A minibinder against glutamine synthetase

A tyrosine near the start of a helix marks this site on glutamine synthetase, the enzyme that makes glutamine from glutamate and ammonia. Beside it lie a hydrophobic surface and a strand with backbone available for pairing. All structures and outcomes here are computed, with binding judged from predicted complexes and never measured.

Target sequence: MNLHPKPKTGDWNGSGMHTNFSNEEMRSSGSKELFSSLCDKLGAVHEEGIASYGSDNDMRLTGLHETQKITEFSYGVSDRGASIRIPVYTVEHDWNGYLEDRRPASNADPYKIIAHIVGTLTK

Starting binder sequence: DEDEFLADLVKEIRKLIKKKKVRRILILFPEASDDDDDEEEDEEERRRVRRFLEERKDNIDALIIFMNLPSSFFKLIGRRVIALVEREQ

A model of the two together, with the target as the first chain:
């Protein structure tokens, strides 16, 4: 299923479908170690993630304009230039919170994004 | 067609949920925000996330996903979309 609406030409650098996610363990039994492990799992399958996250995404994920270069993976607390942002909310609530995947493009199929995240979290 | 979009998404997510280890997925498409001033995570985002998580505390075992869809997409569907998809027994 492809439900992608096209943004106007001038919006390519800012058009992402940032995807926030949180499961029960992240909300109730979270820790710095848990979140680091989740980010490491996402990084280990970065190329599969990029393949799920829309077309022409190399035009957006350049390392500029609060993006990480499409061929690289990084994460950090409040890091809007990383592949995965660990929100300040999560750290302030004793690591009980959520993560933000900043890689998906606005033209990505929401199902493919969700499927990739579910698949990664359940490995 | 907004109803068709939601129905197709729910149908595909049900197929995904039949896999082990995920029993419920709660999906939200909150109003899009393209405000780039969130170096400390701005107050509005923090309030939105707190409210969202507190409203969903009864779904403690769910994988919760919320996405920032483009504003043009919201013009197409006409509303914020909330979907809860569960494994059938």
């Amino acid at each position: 299923m492809n439900l992608h609406p096209k943004p106007k030409t001038g919006d390519w650098n800012g058009s992402g479908m940032h995807t926030n996610f949180s499961n029960e363990e992240m909300r109730s039994s979270g820790s710095k170690e848990l979140f680091s492990s989740l980010c490491d799992k996402l990084g280990a399958v970065h190329e599969e993630g990029i393949a799920s996250y829309g077309s022409d995404n190399d035009m957006r994920l350049t390392g500029l304009h609060e993006t990480q270069k499409i061929t690289e993976f990084s994460y950090g607390v409040s890091d809007r230039g990383a592949s995965i942002r660990i929100p300040v909310y999560t750290v302030e609530h004793d690591w009980n919170g959520y993560l933000e995947d900043r890689r998906p493009a606005s033209n990505a199929d929401p199902y493919k994004i969700i499927a990739h995240i579910v698949g990664t979290l359940t490995k | 067609d907004e109803d068709e979009f939601l129905a197709d998404l729910v149908k595909e997510i049900r197929k995904l949920i039949k896999k082990k280890k995920v029993r419920r997925i709660l999906i939200l498409f909150p109003e899009a925000s393209d405000d780039d001033d969130d170096e400390e995570e701005d107050e509005e985002e923090r309030r939105r996330v707190r409210r969202f998580l507190e409203e969903r505390k009864d779904n403690i075992d769910a994988l919760i996903i919320f996405m920032n869809l483009p504003s043009s997409f919201f013009k197409l569907i006409g509303r914020r979309v909330i979907a809860l998809v569960e494994r059938e027994q």

The binder lays its first helix against target Pro110 to Val118 and pairs its second strand with target His18 to Ser22. Each mutant is compared with the parent, the best design so far. Replaced residues always belong to the binder, and the partners they touch belong to the target.

The first mutant has glutamate in place of Asp37, a loop residue grazing Arg80, and histidine in place of Ile64, which pairs with the backbone of Ser22 and rests on Arg27. The modelled interaction gets much weaker. No reliable pose emerges, so neither replacement can be singled out.

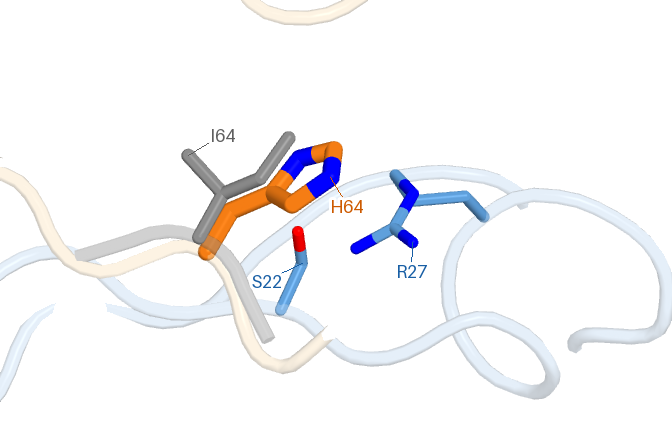
Histidine in place of Ile64 near target Ser22 and Arg27, with the old side chain gray, the new one orange and target residues blue. The close-ups each come from a single predicted structure, whose polar contacts are dashed; the text counts only contacts that most of the models share.

Tyrosine goes in place of Ile13, which lies in the first helix against Tyr111 and Ile114. This alone is predicted to be very harmful, leaving the binder without a dependable placement. The long, polar-tipped ring probably does not fit a space suited to isoleucine.

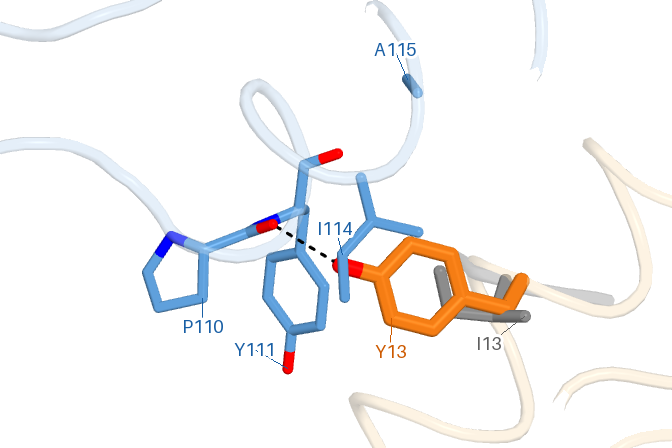
Tyrosine in place of Ile13, with target Pro110, Tyr111, Ile114 and Ala115.

One mutant combines glutamate in place of Asp8, alanine in place of Leu16, tyrosine in place of Arg50 and leucine in place of Pro70. Asp8 has no steady partner, Leu16 covers Ile114, Ala115 and Val118, Arg50 meets Tyr89, and Pro70 meets Ser106. It is expected to be a far weaker binder, and its pose is uncertain. Lost hydrophobic cover at position 16 is one possible cause.

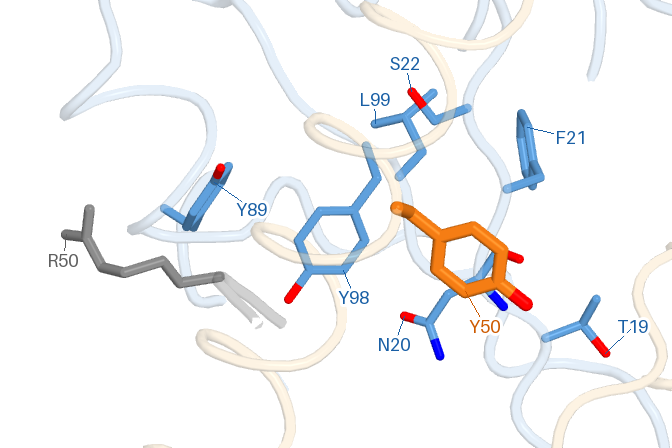
Tyrosine in place of Arg50, laid onto the earlier pose, near target Tyr89 and Tyr98.

Next come histidine in place of Leu9, lysine in place of Glu12, leucine in place of Lys21 and isoleucine in place of Phe66. Leu9 touches Pro110 and Tyr111, Glu12 touches Tyr111, Lys21 brushes Thr122, and Phe66 pairs with Asn20 and contacts Tyr98. The modelled interaction weakens sharply, with no trustworthy pose. A polar histidine may suit the hydrophobic patch poorly, though its effect is not isolated.

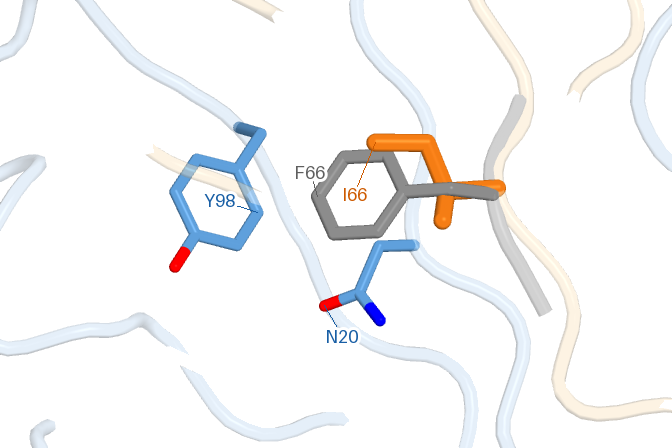
Isoleucine in place of Phe66, with target Asn20 and Tyr98.

Valine in place of Leu9 shortens the side chain resting on Pro110 and Tyr111. The replacement is predicted to be harmful. Val9 holds no steady contact, and binder Ile13 also loses Tyr111, suggesting that leucine's reach helps seat this helix.

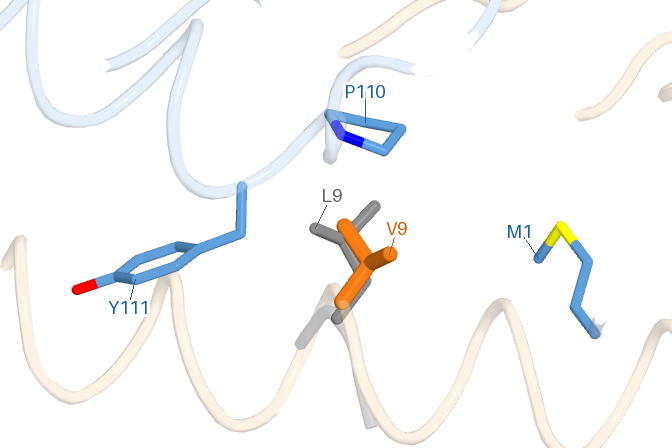
Valine in place of Leu9, with target Met1, Pro110 and Tyr111.

Leucine in place of Glu12, which lies on Tyr111, accompanies tyrosine in place of Phe29, a strand residue just reaching Pro110. A much weaker binder is expected. The pose is unresolved, so contacts offer no explanation.

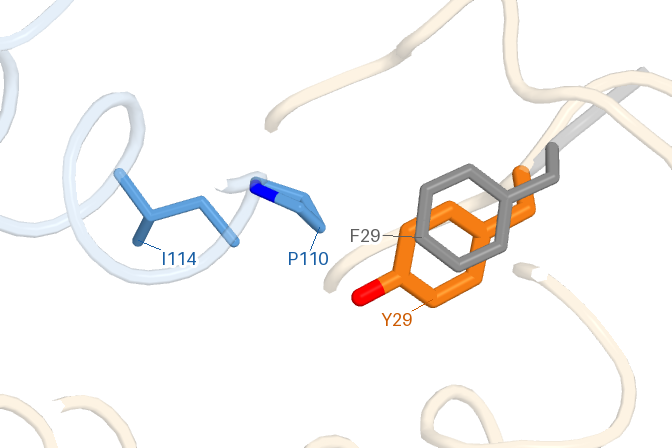
Tyrosine in place of Phe29, with target Pro110 and Ile114.

Lysine in place of Glu12, against Tyr111, returns with arginine in place of Ser33, a loop residue without a steady partner. The modelled interaction gets stronger, and this mutant becomes the parent. Lys12 keeps Tyr111 and adds a salt bridge to Asp109, while Arg33 stays free. Reversing the charge beside an aspartate is the likely benefit, although it did not rescue the earlier mutant carrying this lysine.

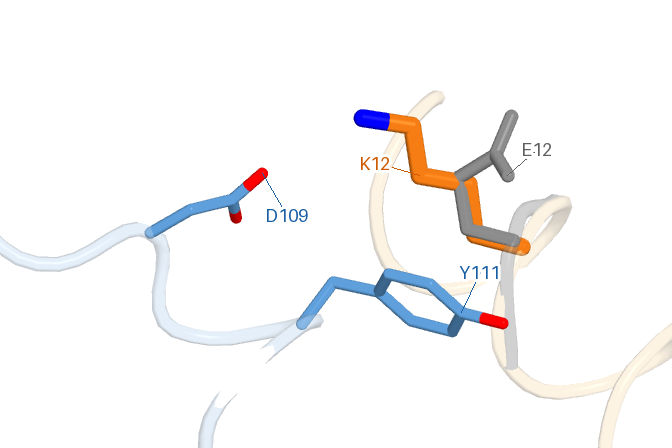
Lysine in place of Glu12, with target Asp109 and Tyr111.

Phenylalanine goes in place of Leu16, glycine in place of Lys57, isoleucine in place of Leu63 and arginine in place of Ser71. Leu16 spans Tyr111, Ile114, Ala115 and Val118, Leu63 touches Asn23, and the others lack steady partners. The mutant is expected to be a stronger binder and is the new parent. Phe16 covers Ala115 and Val118, and the pose shifts. Ile63 now pairs with Ser22 and rests on Arg27, as binder Ile64 did, so the strand has slipped by one residue. Binder Phe29 gains Pro110, and binder Asp42 bridges to Arg85. The new seating may explain the gain, but no single replacement can claim it.

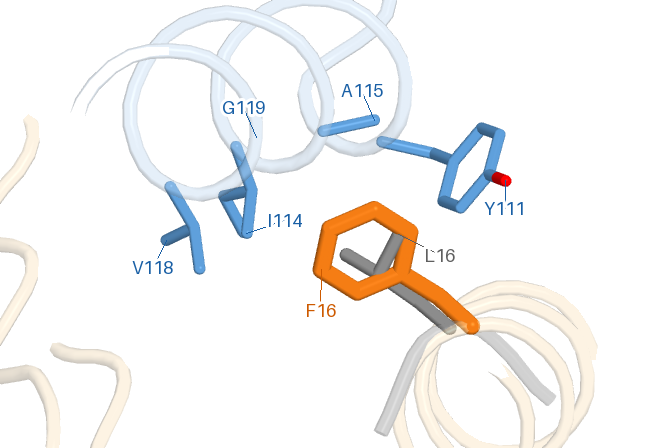
Phenylalanine in place of Leu16, with target Tyr111, Ile114, Ala115 and Val118.

The next set is glutamate in place of Asp42, isoleucine in place of Arg50, valine in place of Ile63 and leucine in place of Ile64. The old residues bridge to Arg85, hydrogen-bond to Tyr89, pair with Ser22 and touch Ile114, respectively. Together the changes are predicted to be harmless, and the parent stays. The bridge and pairing survive, while Leu64 reaches Thr19, Phe21, Ile114 and Ile117. That packing may offset the lost bond to Tyr89.

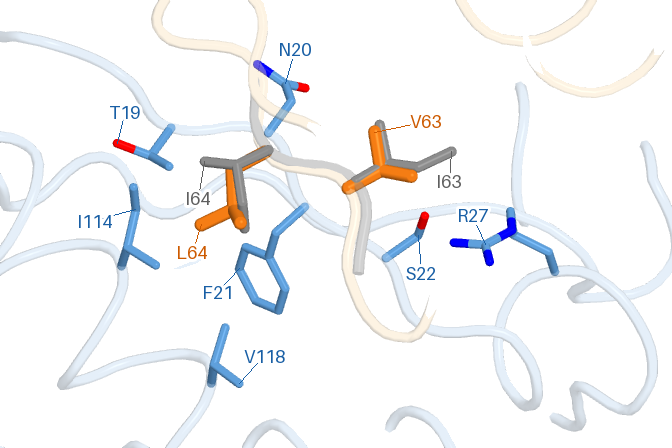
Leucine in place of Ile64 and valine in place of Ile63, with target Phe21, Ser22, Arg27 and Ile114.

Valine goes in place of Leu69, a loop residue on Met17. The modelled interaction is essentially unchanged, so the parent is kept. Val69 still meets Met17, which apparently accepts a smaller hydrophobic neighbor.

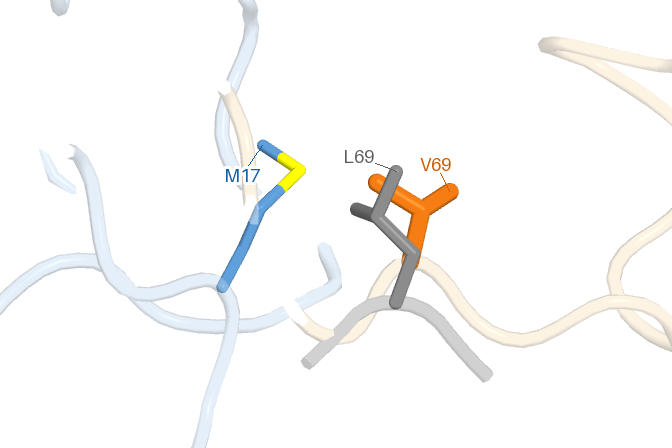
Valine in place of Leu69, with target Met17.

Another mutant has glutamine in place of Phe16, glutamine in place of Glu43, valine in place of Ile60 and leucine in place of Ile65. Phe16 covers Ala115 and Val118, Glu43 touches Tyr89, and the isoleucine backbones bond to Arg27 and Asn20, respectively. The combination is predicted to be very harmful and yields no credible pose. A polar amide over hydrophobic residues is a plausible cause, though unproven.

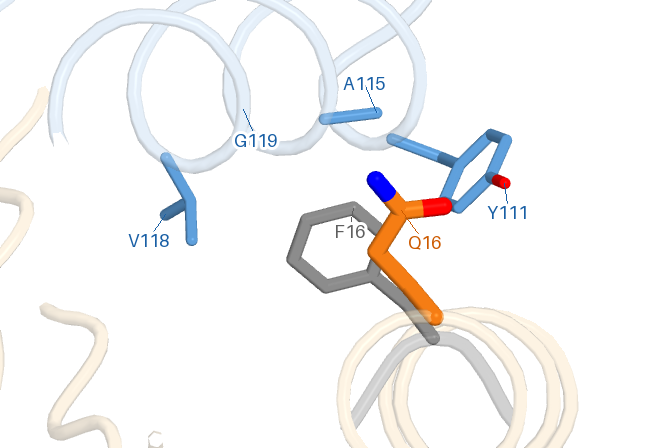
Glutamine in place of Phe16, with target Tyr111, Ala115 and Val118.

Alanine in place of Lys20, which skims Gly119 and Thr122, joins valine in place of Ile63, the partner of Ser22 and Arg27. Expected binding is about the same, and the parent remains. Val63 gives up packing on Arg27 but keeps the backbone pairing, which probably matters more.

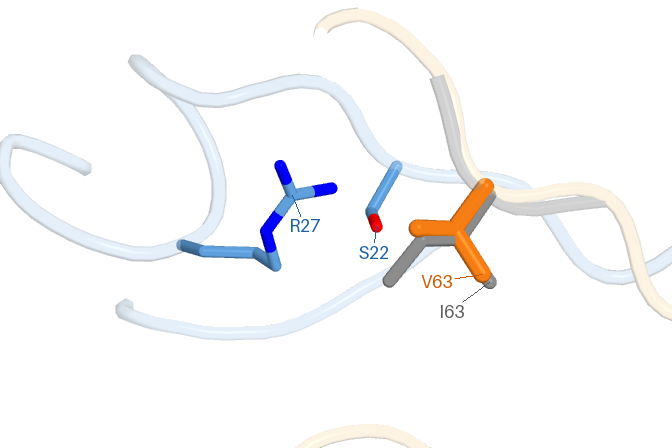
Valine in place of Ile63, with target Ser22 and Arg27.

Leucine goes in place of Phe29, proline in place of Asp37, glutamine in place of Asp38 and valine in place of Ile65. Phe29 rests on Pro110, Asp37 has no steady partner, Asp38 grazes Arg80, and Ile65 pairs with Asn20. The modelled interaction gets weaker. In a shifted pose, Leu29 misses Pro110 and Val65 loses the pairing, and either loss could contribute.

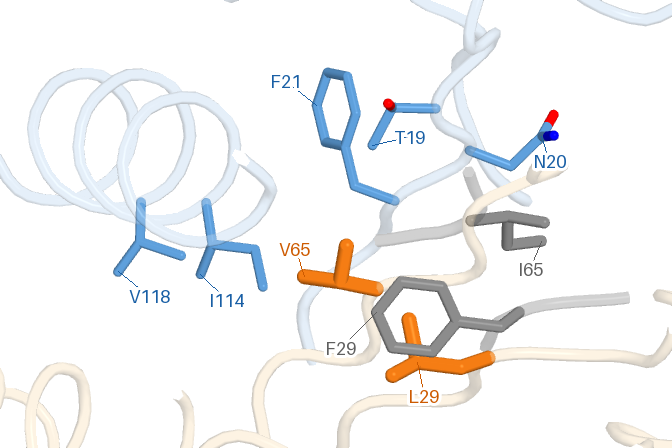
Valine in place of Ile65 and leucine in place of Phe29, with the old binder laid onto the new pose near target Asn20, Phe21 and Ile114.

Asparagine in place of Arg46, which touches Tyr98, comes with histidine in place of Ile64, now on Ile114. The pair is predicted to be harmless and does not displace the parent. Asn46 keeps Tyr98, and His64 takes over Ser22 and Arg27 as the strand slips back. This probably spares histidine a hydrophobic setting. It also shows that the first mutant's result cannot simply be blamed on His64.

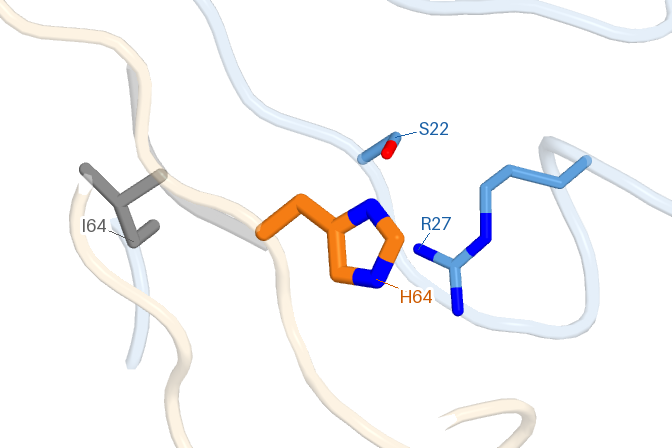
Histidine in place of Ile64, with the old binder laid onto the new pose near target Ser22 and Arg27.

Glutamine goes in place of Glu4, aspartate in place of Glu39, leucine in place of Ile64 and aspartate in place of Asn68. Glu4 is free, Glu39 bridges to Arg85, Ile64 touches Ile114, and Asn68 bonds to the Gly16 backbone and touches His18. The mutant is expected to bind far more weakly. The pose moves, the bridge and Gly16 bond vanish, and Leu64 makes only glancing contact. Since Leu64 was tolerated before, the lost polar contacts are likelier causes.

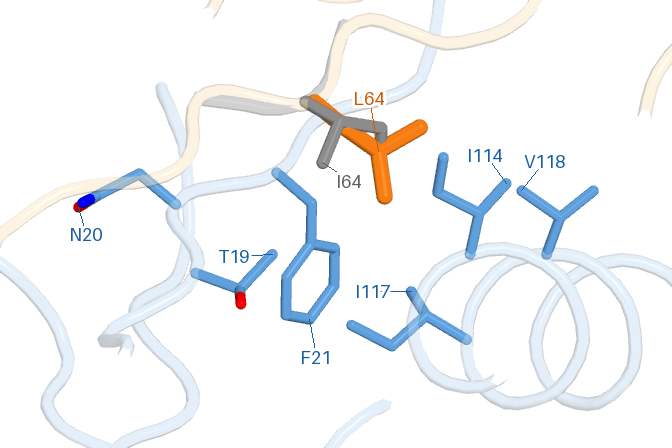
Leucine in place of Ile64, with target Asn20, Phe21 and Ile114.

Isoleucine goes in place of Met67, which pairs with and rests on His18. The modelled interaction holds about level, leaving the parent in place. The pose shifts, and Ile67 enters the pocket of Met17, Thr19, Pro110, Ile113 and Ile114, where methionine sat at the start. Either strand alignment seems workable with a hydrophobic residue there.

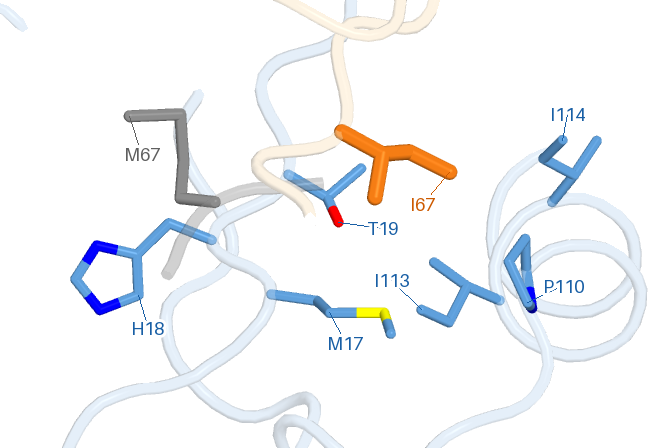
Isoleucine in place of Met67, with the old binder laid onto the new pose near target Met17, Thr19, Pro110, Ile113 and Ile114.

Tryptophan in place of Phe29 comes with histidine in place of Glu39, serine in place of Asp42 and leucine in place of Ser72. Phe29 touches Pro110, both acids bridge to Arg85, and Ser72 is free. The set is predicted to be highly harmful. The pose changes, Trp29 misses Pro110, the bridges disappear and binder Ile63 loses Ser22. Removing the acids facing an arginine may account for part of this.

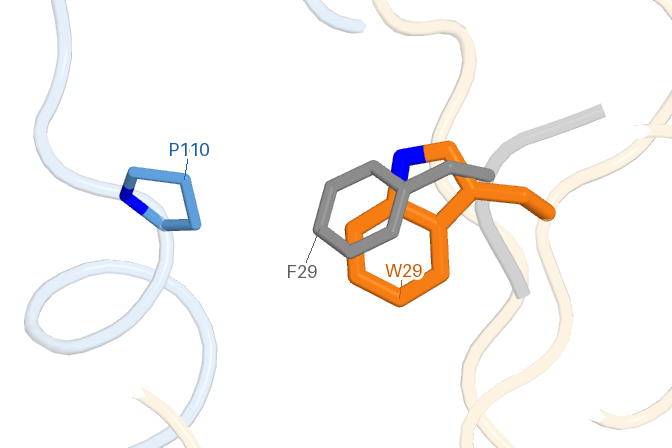
Tryptophan in place of Phe29, with target Pro110.

Alanine goes in place of Glu45, a second-helix residue with no steady partner in this parent. The modelled interaction gets stronger, making this the parent. Ala45 has no partner either, so contacts do not explain the gain. Alanine may stabilize the helix or ease repulsion in an acidic stretch.

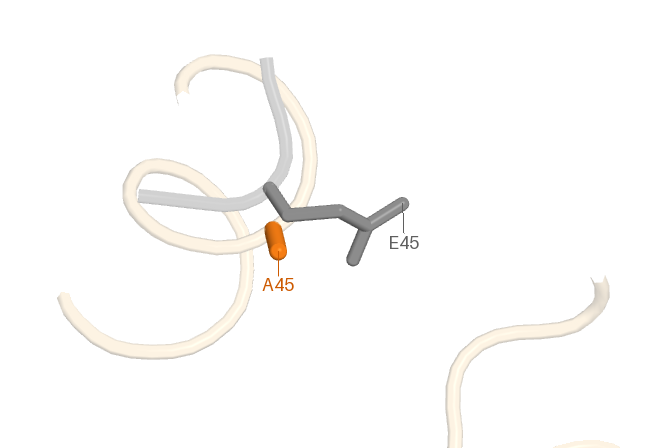
Alanine in place of Glu45, with no target residue near enough to draw.

Aspartate goes in place of Arg46, which lies on Tyr89 and Tyr98, and asparagine in place of Phe66, which now fills the pocket between Met17 and Ile114. A weaker binder is expected. The pose shifts, Asp46 retains only Tyr98, and Asn66 leaves the pocket to pair with Asn20. Losing the buried ring is a likely cost, though it is not tested alone.

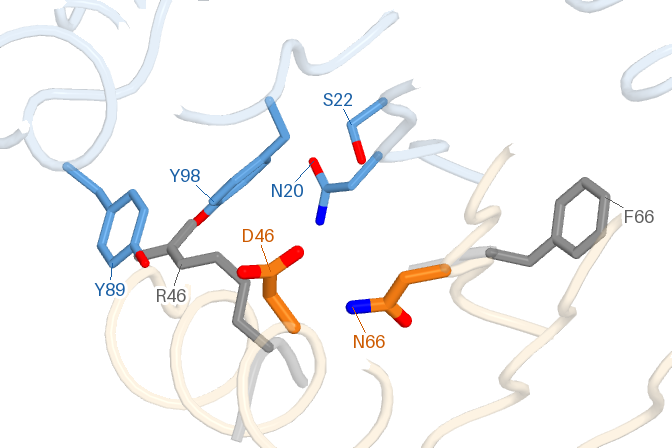
Asparagine in place of Phe66 and aspartate in place of Arg46, with the old binder laid onto the new pose near target Asn20, Ser22, Tyr89 and Tyr98.

The best design is the Ala45 mutant, which also carries Lys12, Phe16, Arg33, Gly57, Ile63 and Arg71. It has a confidently modelled interface and is expected to be a far stronger binder than the start.

Final binder sequence: DEDEFLADLVKKIRKFIKKKKVRRILILFPEARDDDDDEEEDEEARRRVRRFLEERGDNIDAIIIFMNLPRSFFKLIGRRVIALVEREQ

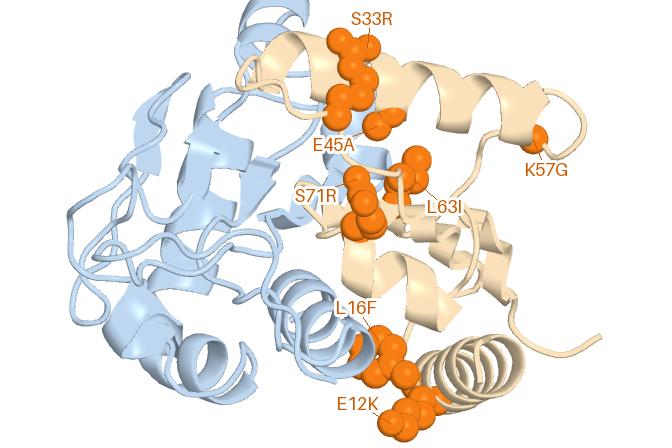
The final complex, with the target pale blue, the binder pale orange and the changed side chains as orange spheres.

The predictions favor a hydrophobic helix face against target Pro110 to Val118, with leucine at binder position 9, isoleucine at 13 and a large nonpolar residue at 16, helped by Phe29 on Pro110. They favor backbone pairing of binder positions 63, 65 and 67 with target Ser22, Asn20 and His18, while binder Phe66 fills the adjacent pocket. Around this core they favor complementary charges, with binder Lys12 at target Asp109 and binder acids 38, 39 and 42 at target Arg85, plus alanine at binder position 45. The clearest things to avoid are valine at 9 and tyrosine at 13. Less certainly, since these changes came in combination, the predictions disfavor polar residues on the hydrophobic face and loss of the acids facing Arg85.